Substitutions at a modelled interface between an antibody Fv and an acyl carrier protein

The target is the acyl carrier protein from Comamonadaceae, a member of a family that carries growing acyl chains between enzymes. The binder is an antibody Fv, a heavy and a light variable domain. Every structure and every outcome below is a prediction model's view of the interface, not a laboratory result.

Target sequence: MSHPQLPTIQRIISESLLIPADRIALENPIAGLHNIDSLSFEMIIVAMEAESGKSIEPENLMPLKTVGDLADLLNKLKQTS

Starting design: VH: QVQLQESGPGLVAPSQSLSITCTVSGFSLTSYGVNWVRQPPGKGLEWLGMIDLFDNIVYNSALKSRLSISKDNSKSQVFLKMNSLHTDDTARYYCARLFRRALDYWGQGTTVTVSS VL: DIVLTQSPASLSASVGETVTITCRASGNIGNNLAWYQQKQGKSPQLLVYYTNRLADGVPSRFSGSGSGTQYSLKINSLQPDDFGSYYCQHFSKIFTFGGGTKLEIK

Co-folded model of the target and the binder:
């Protein structure tokens, strides 16, 4: 099933980790992404905040496991007013 | 509520090894990284290294050959080991949680004295 | 590596005064600077992250500012509880701390 935020999450992750966007799939574990560490993960979160215009609080960083979880979070942030 | 607590040996002889345990509560080590920082008496803060939520480890390059950081997510514990101690390794040792490129919660620290 | 230089190394002020502590970075660090307070005998506590965002529970009389290589922590209406040491910090690949500023309340 396609995800409405997949192209956006692919771009954000591609730019933060310097990997090709078309190699990023919703089922990919975040921990398995090339170049992932605390700094690059923070870059992804900051990019998601910029994209949505909303803050992501530490308590709201639920155990995120997959790229799909990031896409779901971004979609939720864009849907809330 | 978020807490970190260091437990270490107190007094250690030179050339021996130091082991300190950081026990955390109120958050998961799979969600946050933890950093080690020390402070010699009357001096400033010196970062030692970190282990992040993805198990990546980064060390202070000046100390890397003597340091080992590990963790046990299920026990909520982070471990610091330092080999070949010198008297100038005497310091208060802290563990602290990584948050937004800063350290938002710190343990009380444990004092380690290296003396012959 | 980025080097952080704090000034002044020490300063004294009276309760009710406003003080400013500075931190200079050896290269552009954007908004990536934090401030800590350490009271004598206690662990450091986060005051400010991302240059100007207050950590939870920090009174609004504290404020951070700066950009590029010049950063400041301002403390309005000093309270007796504000004495201690203050450190700036940067994190990119590694953590770097400033040398500290000791604030003594007259």
């Amino acid at each position: 099933m396609s995800h409405p935020q997949l192209p956006t999450i692919q771009r954000i992750i591609s730019e933060s980790l310097l990997i090709p966007a078309d190699r990023i799939a919703l089922e990919n574990p975040i921990a398995g992404l090339h170049n992932i560490d605390s700094l690059s993960f923070e870059m992804i979160i900051v990019a998601m905040e910029a994209e949505s215009g909303k803050s992501i609080e530490p308590e709201n960083l639920m155990p995120l496991k997959t790229v799909g979880d990031l896409a779901d979070l971004l979609n939720k942030l864009k849907q809330t007013s | 509520q978020v807490q970190l607590q260091e437990s270490g040996p107190g007094l250690v002889a030179p050339s021996q090894s130091l082991s300190i345990t950081c026990t955390v509560s109120g958050f998961s080590l799979t969600s946050y990284g933890v950093n080690w920082v020390r402070q010699p008496p009357g001096k400033g803060l010196e970062w030692l290294g970190m282990i992040d939520l993805f198990d990546n480890i980064v060390y202070n390059s000046a100390l890397k050959s003597r340091l080992s950081i590990s963790k046990d997510n299920s026990k909520s514990q982070v471990f610091l080991k330092m080999n070949s101690l010198h008297t100038d390794d005497t310091a208060r040792y802290y563990c602290a949680r990584l948050f937004r490129r800063a350290l938002d919660y710190w343990g009380q620290g444990t004092t380690v004295t290296v003396s012959s | 590596d980025i080097v952080l230089t704090q000034s002044p190394a020490s300063l004294s002020a009276s309760v009710g005064e406003t003080v400013t502590i500075t931190c200079r970075a050896s290269g552009n660090i954007g908004n990536n600077l934090a401030w800590y307070q350490q009271k004598q005998g206690k662990s450091p506590q986060l005051l400010v992250y991302y240059t100007n965002r207050l950590a939870d529970g920090v009174p609004s009389r504290f404020s951070g500012s700066g950009s590029g290589t010049q950063y400041s922590l301002k403390i309005n209406s000093l309270q007796p509880d504000d004495f201690g040491s203050y450190y700036c910090q940067h994190f990119s690949k590694i953590f770097t701390f400033g040398g500290g500023t000791k604030l003594e309340i007259k």

Numbering runs sequentially along each chain. The starting design has no confident pose: the model does not settle on how it sits against the target, so no contact can be assigned to its residues. Each candidate below applies one or more substitutions to the reference, meaning the best design so far, and replaces it only if predicted to be better.

1. Candidate 1 carries light Ser92Asp, in the third light-chain loop. With no confident pose for the reference, the contacts of Ser92 are unknown. Following light Ser92Asp, this binder is predicted to bind the target more tightly, and the substitution enters the reference. In the model Asp92 only grazes target Leu39. So slight a contact does not explain the gain.

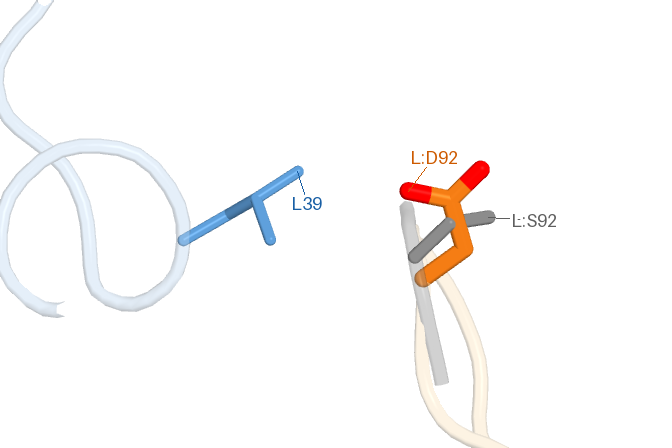
Close-up of light Ser92Asp with target Leu39; the old side chain is gray, the new one orange and the target blue. Only one of the repeated predictions is pictured each time, with dashes for its possible hydrogen bonds; the discussion ignores those that don't recur across predictions.

2. Candidate 2 combines heavy Phe54Leu, in the second heavy-chain loop, with heavy Leu98Val and heavy Phe99Glu, both in the third. In the reference, Phe54 packs against target Ile30, Ala31, Ile36, Asp37 and Phe41, Leu98 lightly touches Ser38, and Phe99 rests on Pro58. If these three substitutions were made, binding to the target would probably be severely compromised; the reference stands. The variant has no confident pose, so no new contacts can be read. Shrinking one aromatic side chain and replacing another with a charged one plausibly costs nonpolar packing, but the three effects cannot be separated.

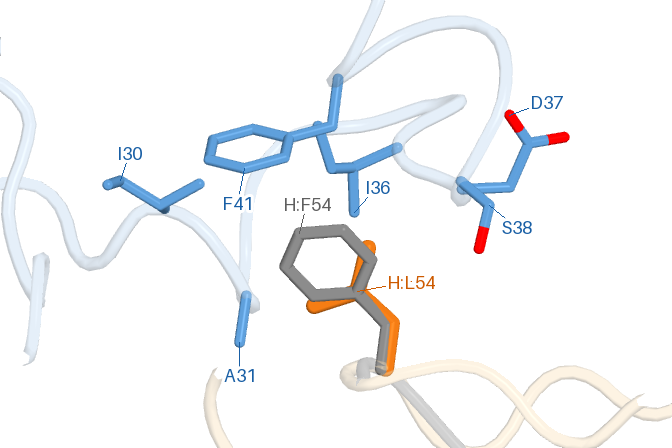
Close-up of heavy Phe54Leu, laid onto the earlier design's pose, with target Ile30, Ala31, Ile36, Asp37, Ser38 and Phe41.

3. Candidate 3 carries heavy Ser31Val, in the first heavy-chain loop, where Ser31 makes slight contact with target Leu61. Consider this substitution, which is predicted to improve binding; it joins the reference. Val31 now packs against target Met62. Elsewhere, heavy Tyr32 loses a hydrogen bond to the backbone of Pro58, and heavy Asp52 loses one to Ser38. The likely reason for the gain is that a nonpolar side chain suits methionine better than serine does.

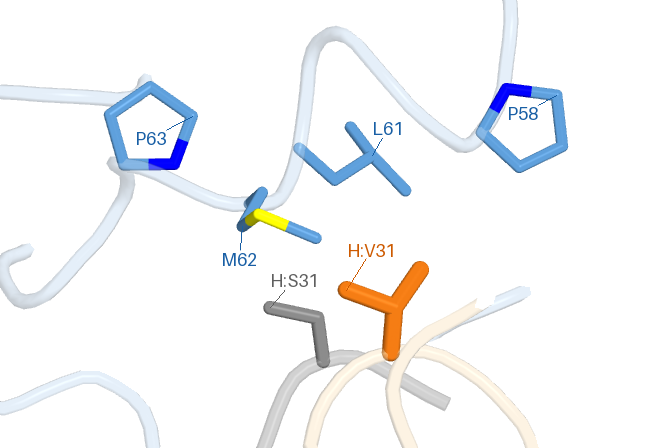
Close-up of heavy Ser31Val with target Pro58, Leu61, Met62 and Pro63.

4. Candidate 4 carries heavy Arg101Ser, in the third heavy-chain loop. Arg101 packs on target Leu39 and forms a salt bridge with Glu42. Regarding the target, the Arg101Ser variant is predicted to be a better binder than the reference, and it takes over that role. Ser101 itself merely brushes Glu42, while light Tyr50 now packs on target Val46. Losing a salt bridge would not by itself suggest a gain; perhaps the smaller side chain leaves room for the tyrosine, though this is only an inference.

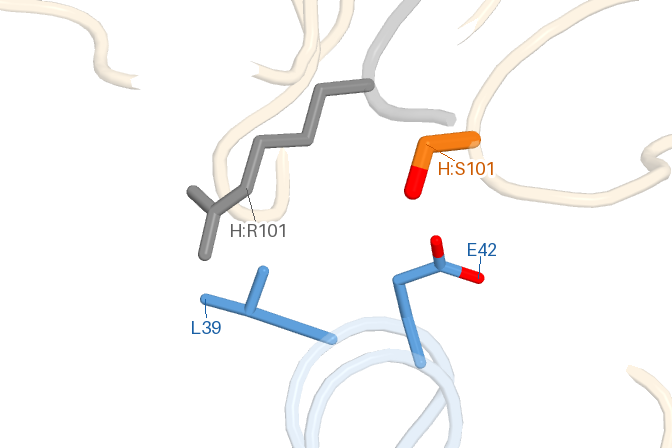
Close-up of heavy Arg101Ser with target Leu39 and Glu42.

5. Candidate 5 carries light Asn32Ile, in the first light-chain loop, where Asn32 lightly contacts target Leu39 and Glu42. Of the two, the reference and the Asn32Ile variant, the better predicted binder of the target is the reference, which is retained. Ile32 keeps no steady contact with the target. A nonpolar side chain probably has little to offer beside the charged Glu42.

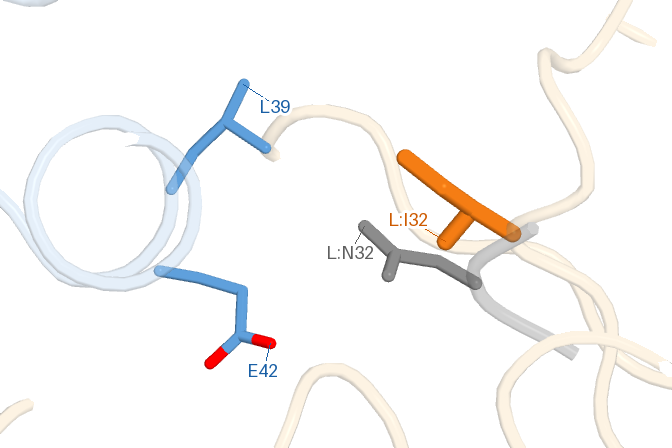
Close-up of light Asn32Ile with target Leu39 and Glu42.

6. Candidate 6 carries light Tyr50His, in the second light-chain loop, where Tyr50 packs on target Val46. According to the structural model, this substitution leaves binding to the target about unaffected, and the reference is kept. His50 gives up the packing and hydrogen-bonds to target Glu42 instead. One plausible reading is that the polar contact makes up for the lost nonpolar one.

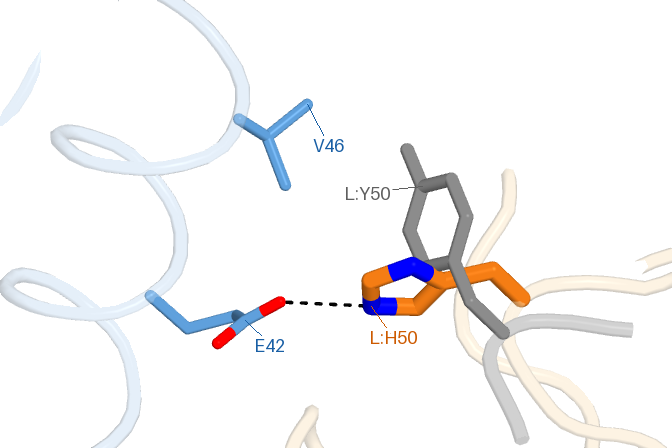
Close-up of light Tyr50His with target Glu42 and Val46.

7. Candidate 7 combines heavy Arg100Lys and heavy Ser101Thr, neighbours in the third heavy-chain loop. Arg100 forms a salt bridge with target Glu49, and Ser101 slightly touches Glu42. Following this pair, the binder is predicted to bind the target less tightly, so neither is adopted. Lys100 retains the salt bridge and adds packing on Ile45 and Glu49, hydrogen bonds to Ser55 and to the backbone of Ile56, and one from its own backbone to Glu42. Thr101 packs on Glu42 and also bonds to it through its backbone. Heavy Leu98 packs on Glu42, light Tyr49 hydrogen-bonds to Glu49, and light Tyr50 packs on Met43, while heavy Val31 loses Met62. This longer list of contacts does not explain the worse prediction.

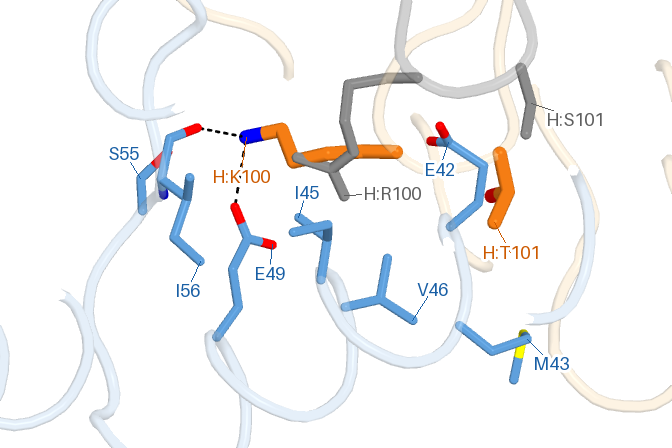
Close-up of heavy Arg100Lys and Ser101Thr with target Glu42, Met43, Ile45, Val46, Glu49, Ser55 and Ile56.

8. Candidate 8 carries heavy Val31Ala, at the position altered in candidate 3. Val31 packs on target Leu61 and Met62. If Val31Ala were made, binding to the target would probably be nearly untouched; the reference keeps valine. Ala31 has only a light contact with Met62. Alanine is smaller but still nonpolar, which may be enough here.

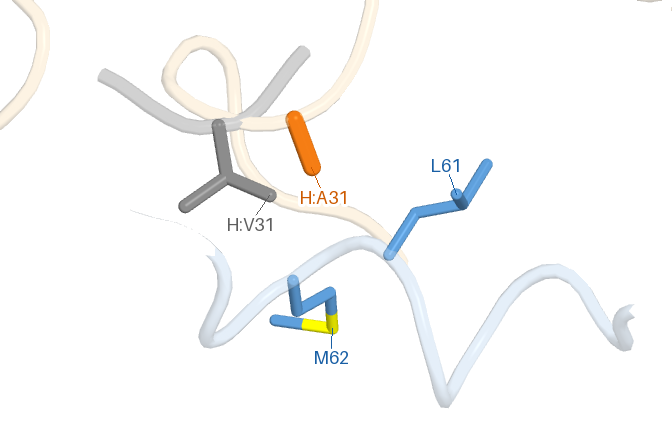
Close-up of heavy Val31Ala with target Leu61 and Met62.

9. Candidate 9 combines heavy Leu53Gln and light Arg53Lys, each in the second loop of its chain. Heavy Leu53 touches target Ser38 slightly, and light Arg53 does the same with Glu49. Consider the pair, which is predicted to improve binding; both substitutions are carried forward. Gln53 packs on Ser38, whereas Lys53 has no steady contact. A polar side chain beside serine is a reasonable source of the gain, but the pair is not tested apart.

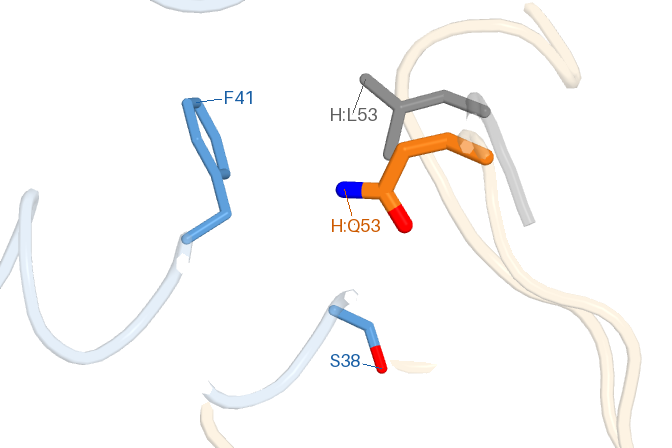
Close-up of heavy Leu53Gln with target Ser38 and Phe41.

10. Candidate 10 carries heavy Tyr32Phe, in the first heavy-chain loop, where Tyr32 lightly contacts target Pro58 and Leu61. Regarding the target, the Tyr32Phe variant is predicted to be a better binder than the reference, and phenylalanine is kept. Phe32 packs on both residues, and heavy Phe99 now packs on Leu61. Heavy Arg100 exchanges its salt bridge with Glu49 for one with Glu57; heavy Ser28 loses its packing on Met62, and heavy Gln53 its packing on Ser38. Removing the hydroxyl probably suits this nonpolar patch.

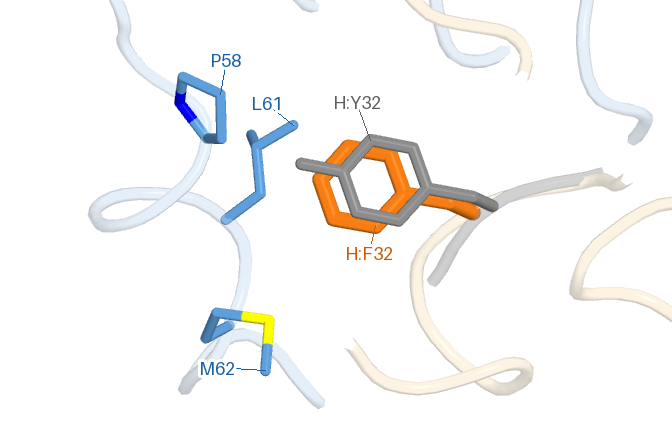
Close-up of heavy Tyr32Phe with target Pro58, Leu61 and Met62.

11. Candidate 11 combines heavy Val31Ala, heavy Val58Ser and light Asn32Ser. Val31 packs on target Leu61 and Met62, Val58 has no steady contact, and light Asn32 slightly touches Leu39 and Glu42. Of the two, the reference and this triple variant, the better predicted binder of the target is the variant, and all three substitutions are adopted. Ala31 still packs on Met62, while Ser58 and light Ser32 make no steady contact. Heavy Ser28 packs on Met62, heavy Arg100 forms a salt bridge with Glu49, and light Lys93 packs on Leu39. Val31Ala alone is about neutral in candidate 8, so the gain may lie with the others or with the combination.

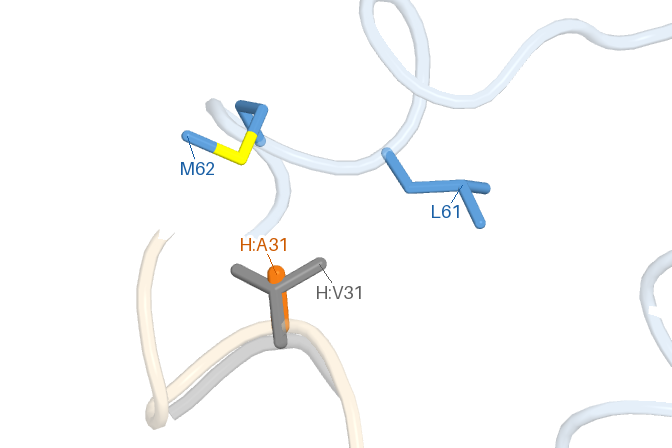
Close-up of heavy Val31Ala with target Leu61 and Met62.

12. Candidate 12 combines heavy Phe32Tyr and heavy Phe54Asp. Phe32 packs on target Pro58, Leu61 and Met62; Phe54 packs on Ile30, Ala31, Ile36, Asp37 and Phe41. According to the structural model, this pair sharply decreases binding to the target, and the reference is unchanged. No confident pose remains from which to read new contacts. A negative charge at position 54 would plausibly sit badly among nonpolar residues and near Asp37, although the pair does not isolate it.

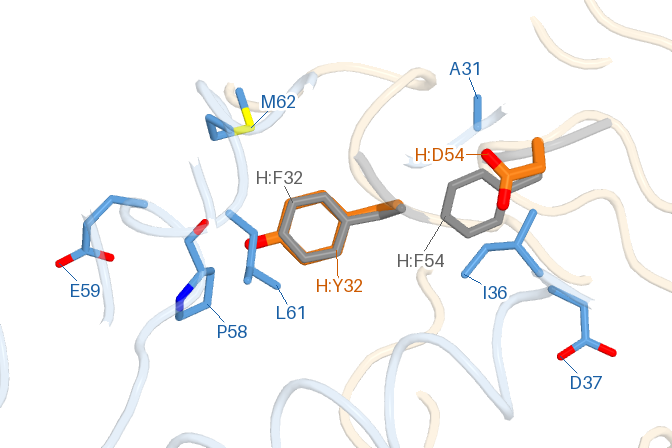
Close-up of heavy Phe54Asp and Phe32Tyr, laid onto the earlier design's pose, with target Ala31, Ile36, Asp37, Pro58, Glu59, Leu61 and Met62.

13. Candidate 13 carries heavy Met50Ser, in the second heavy-chain loop, where Met50 lightly touches target Ser38. Following heavy Met50Ser, this binder is predicted to bind the target about as tightly as the reference, which retains methionine. Ser50 has no steady contact, and heavy Arg100 loses a hydrogen bond to Ser55. Met50 contributes so little contact that its loss plausibly matters little.

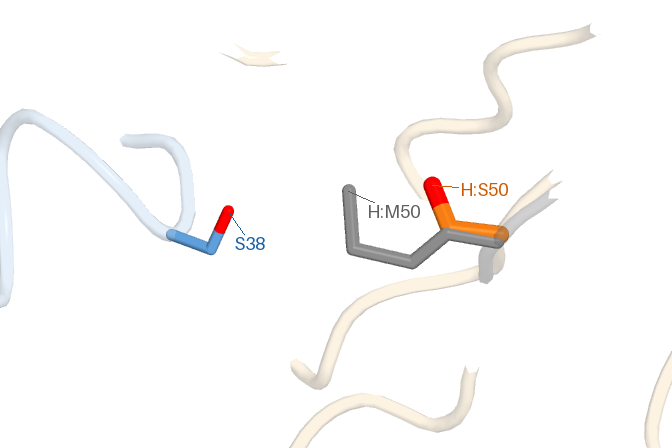
Close-up of heavy Met50Ser with target Ser38.

14. Candidate 14 carries heavy Phe54Trp. Phe54 packs on target Ile30, Ala31, Ile36, Asp37 and Phe41. If this substitution were made, binding to the target would probably be compromised; phenylalanine stays. Trp54 holds all of these contacts except Ile30. Heavy Asp52 gains a hydrogen bond to Ser38 but no longer packs on it, heavy Phe27 loses Met62, and heavy Arg100 loses its hydrogen bond to Ser55. Tryptophan is aromatic too, so its larger size is the likelier problem.

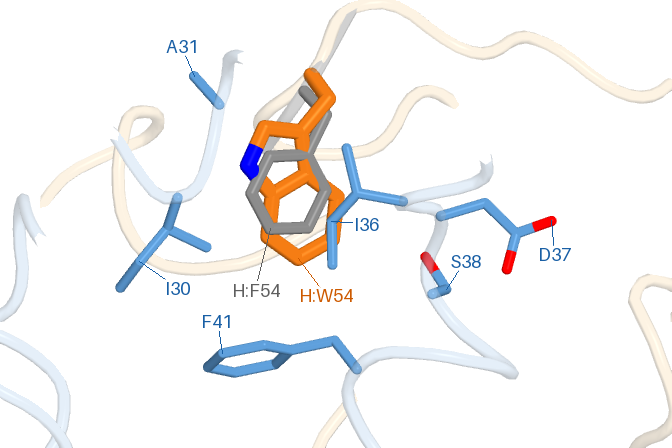
Close-up of heavy Phe54Trp with target Ile30, Ala31, Ile36, Asp37, Ser38 and Phe41.

15. Candidate 15 combines heavy Phe54Leu, heavy Arg97Ala and heavy Ser101Gly. Phe54 packs on the same five target residues, Arg97 slightly touches Pro58, and Ser101 hydrogen-bonds to Glu42 through both backbone and side chain. Consider the three together, which are predicted to worsen binding greatly; none is adopted. The pose shifts. Leu54 reaches only Ala31 and Asp37, Ala97 has no steady contact, and Gly101 keeps just the backbone bond. Heavy Phe27, Ala31 and Phe32 lose Met62, while Leu98 packs on Glu42, Arg100 bonds to Glu42 through its backbone, and Tyr105 packs on Pro58. The smaller side chain at position 54 fits the lost packing, but the blame cannot be divided.

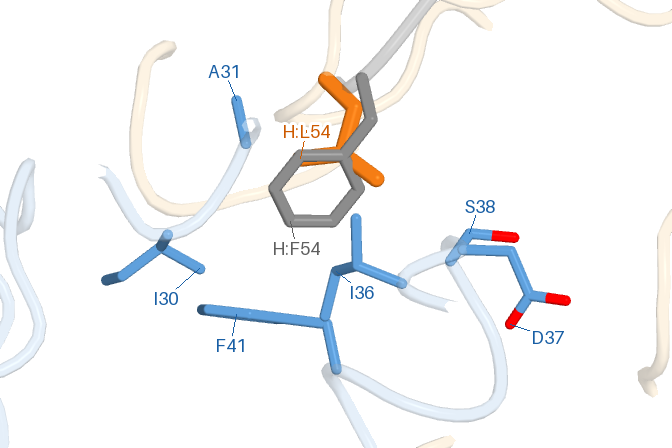
Close-up of heavy Phe54Leu with target Ile30, Ala31, Ile36, Asp37, Ser38 and Phe41.

16. Candidate 16 carries light Phe91Met, in the third light-chain loop, where Phe91 packs on target Leu39. Regarding the target, the Phe91Met variant is predicted to be about as good a binder as the reference, which remains in place. Met91 only skims Ser38, and light Lys93 loses its packing on Leu39. These losses would suggest a penalty, so the contacts leave the result unexplained.

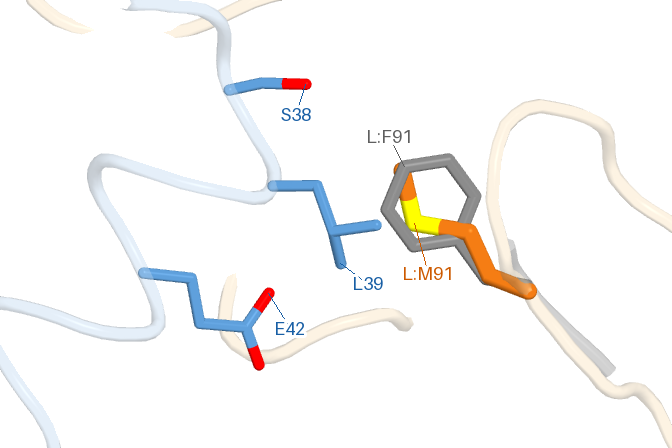
Close-up of light Phe91Met with target Ser38, Leu39 and Glu42.

17. Candidate 17 carries heavy Ala31Gly. Ala31 packs on target Met62. Of the two, the reference and the Ala31Gly variant, the better predicted binder of the target is the reference, so alanine stays. Gly31 has no steady contact with the target. Without a side chain, it probably cannot supply the nonpolar contact that alanine makes.

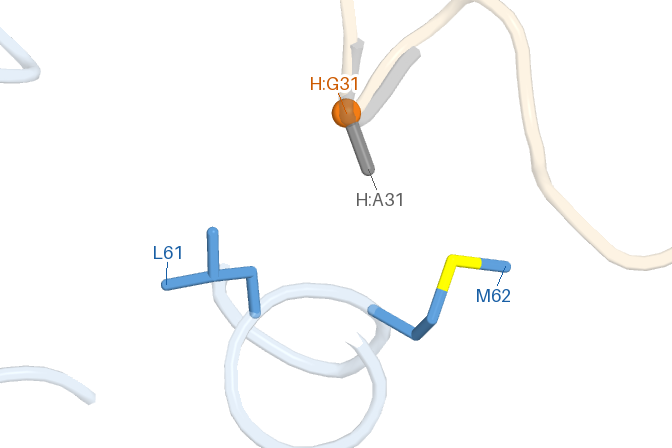
Close-up of heavy Ala31Gly with target Leu61 and Met62.

18. Candidate 18 carries heavy Met50Glu, at the position varied in candidate 13. Met50 lightly touches target Ser38. According to the structural model, this substitution leaves binding to the target about unaffected, and methionine remains. Glu50 hydrogen-bonds to Ser38, while heavy Arg100 loses its hydrogen bond to Ser55. The gain and the loss may offset each other.

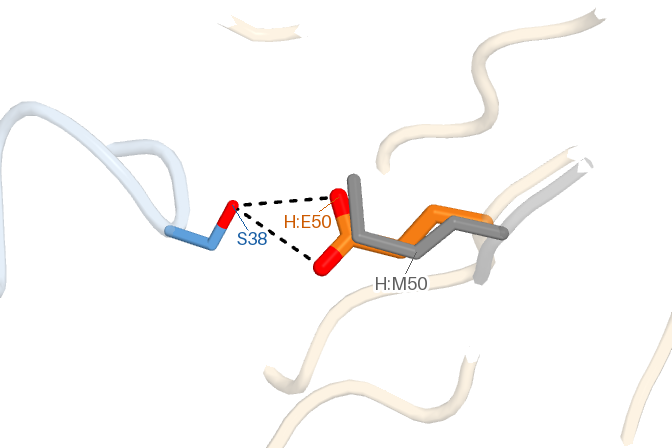
Close-up of heavy Met50Glu with target Ser38.

The overall best is therefore candidate 11, predicted to be far better than the starting design and to have a confident interface.

Final design: VH: QVQLQESGPGLVAPSQSLSITCTVSGFSLTAFGVNWVRQPPGKGLEWLGMIDQFDNISYNSALKSRLSISKDNSKSQVFLKMNSLHTDDTARYYCARLFRSALDYWGQGTTVTVSS VL: DIVLTQSPASLSASVGETVTITCRASGNIGNSLAWYQQKQGKSPQLLVYYTNKLADGVPSRFSGSGSGTQYSLKINSLQPDDFGSYYCQHFDKIFTFGGGTKLEIK

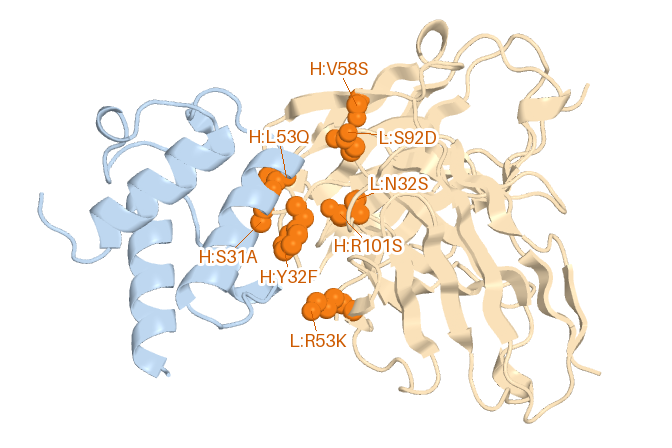
The whole final complex, target pale blue and binder pale orange, with the side chains that differ from the start as orange spheres.

What this target wants, as far as the predictions show, is a nonpolar heavy-chain core with polar contacts around it. At heavy position 54 they favor phenylalanine, packed on Ile30, Ala31, Ile36, Asp37 and Phe41. Tryptophan alone is worse; leucine and aspartate appear only in combinations that fare far worse. Heavy position 31 calls for a small nonpolar side chain facing Met62: valine improves on serine, alanine roughly matches valine, and glycine falls short. Heavy position 32 favors phenylalanine over tyrosine against Pro58 and Leu61. Heavy Phe99 packs on the same two residues, and glutamate there is best avoided, though it is tested only in a group.

Around this core, heavy Arg100 forms salt bridges with Glu49 and Glu57; lysine appears only beside Ser101Thr, in a weaker pair. Serine is favored over arginine at heavy position 101, where it hydrogen-bonds to Glu42. Glutamine at heavy position 53 belongs to an improving pair. Light position 32 disfavors isoleucine, while serine there arrives with a gain it cannot claim alone. Heavy position 50 and light positions 50 and 91 tolerate the changes tried, so they offer freedom rather than leverage. The predictions thus favor protecting the aromatic and small nonpolar contacts first, and not judging a candidate by its number of contacts alone.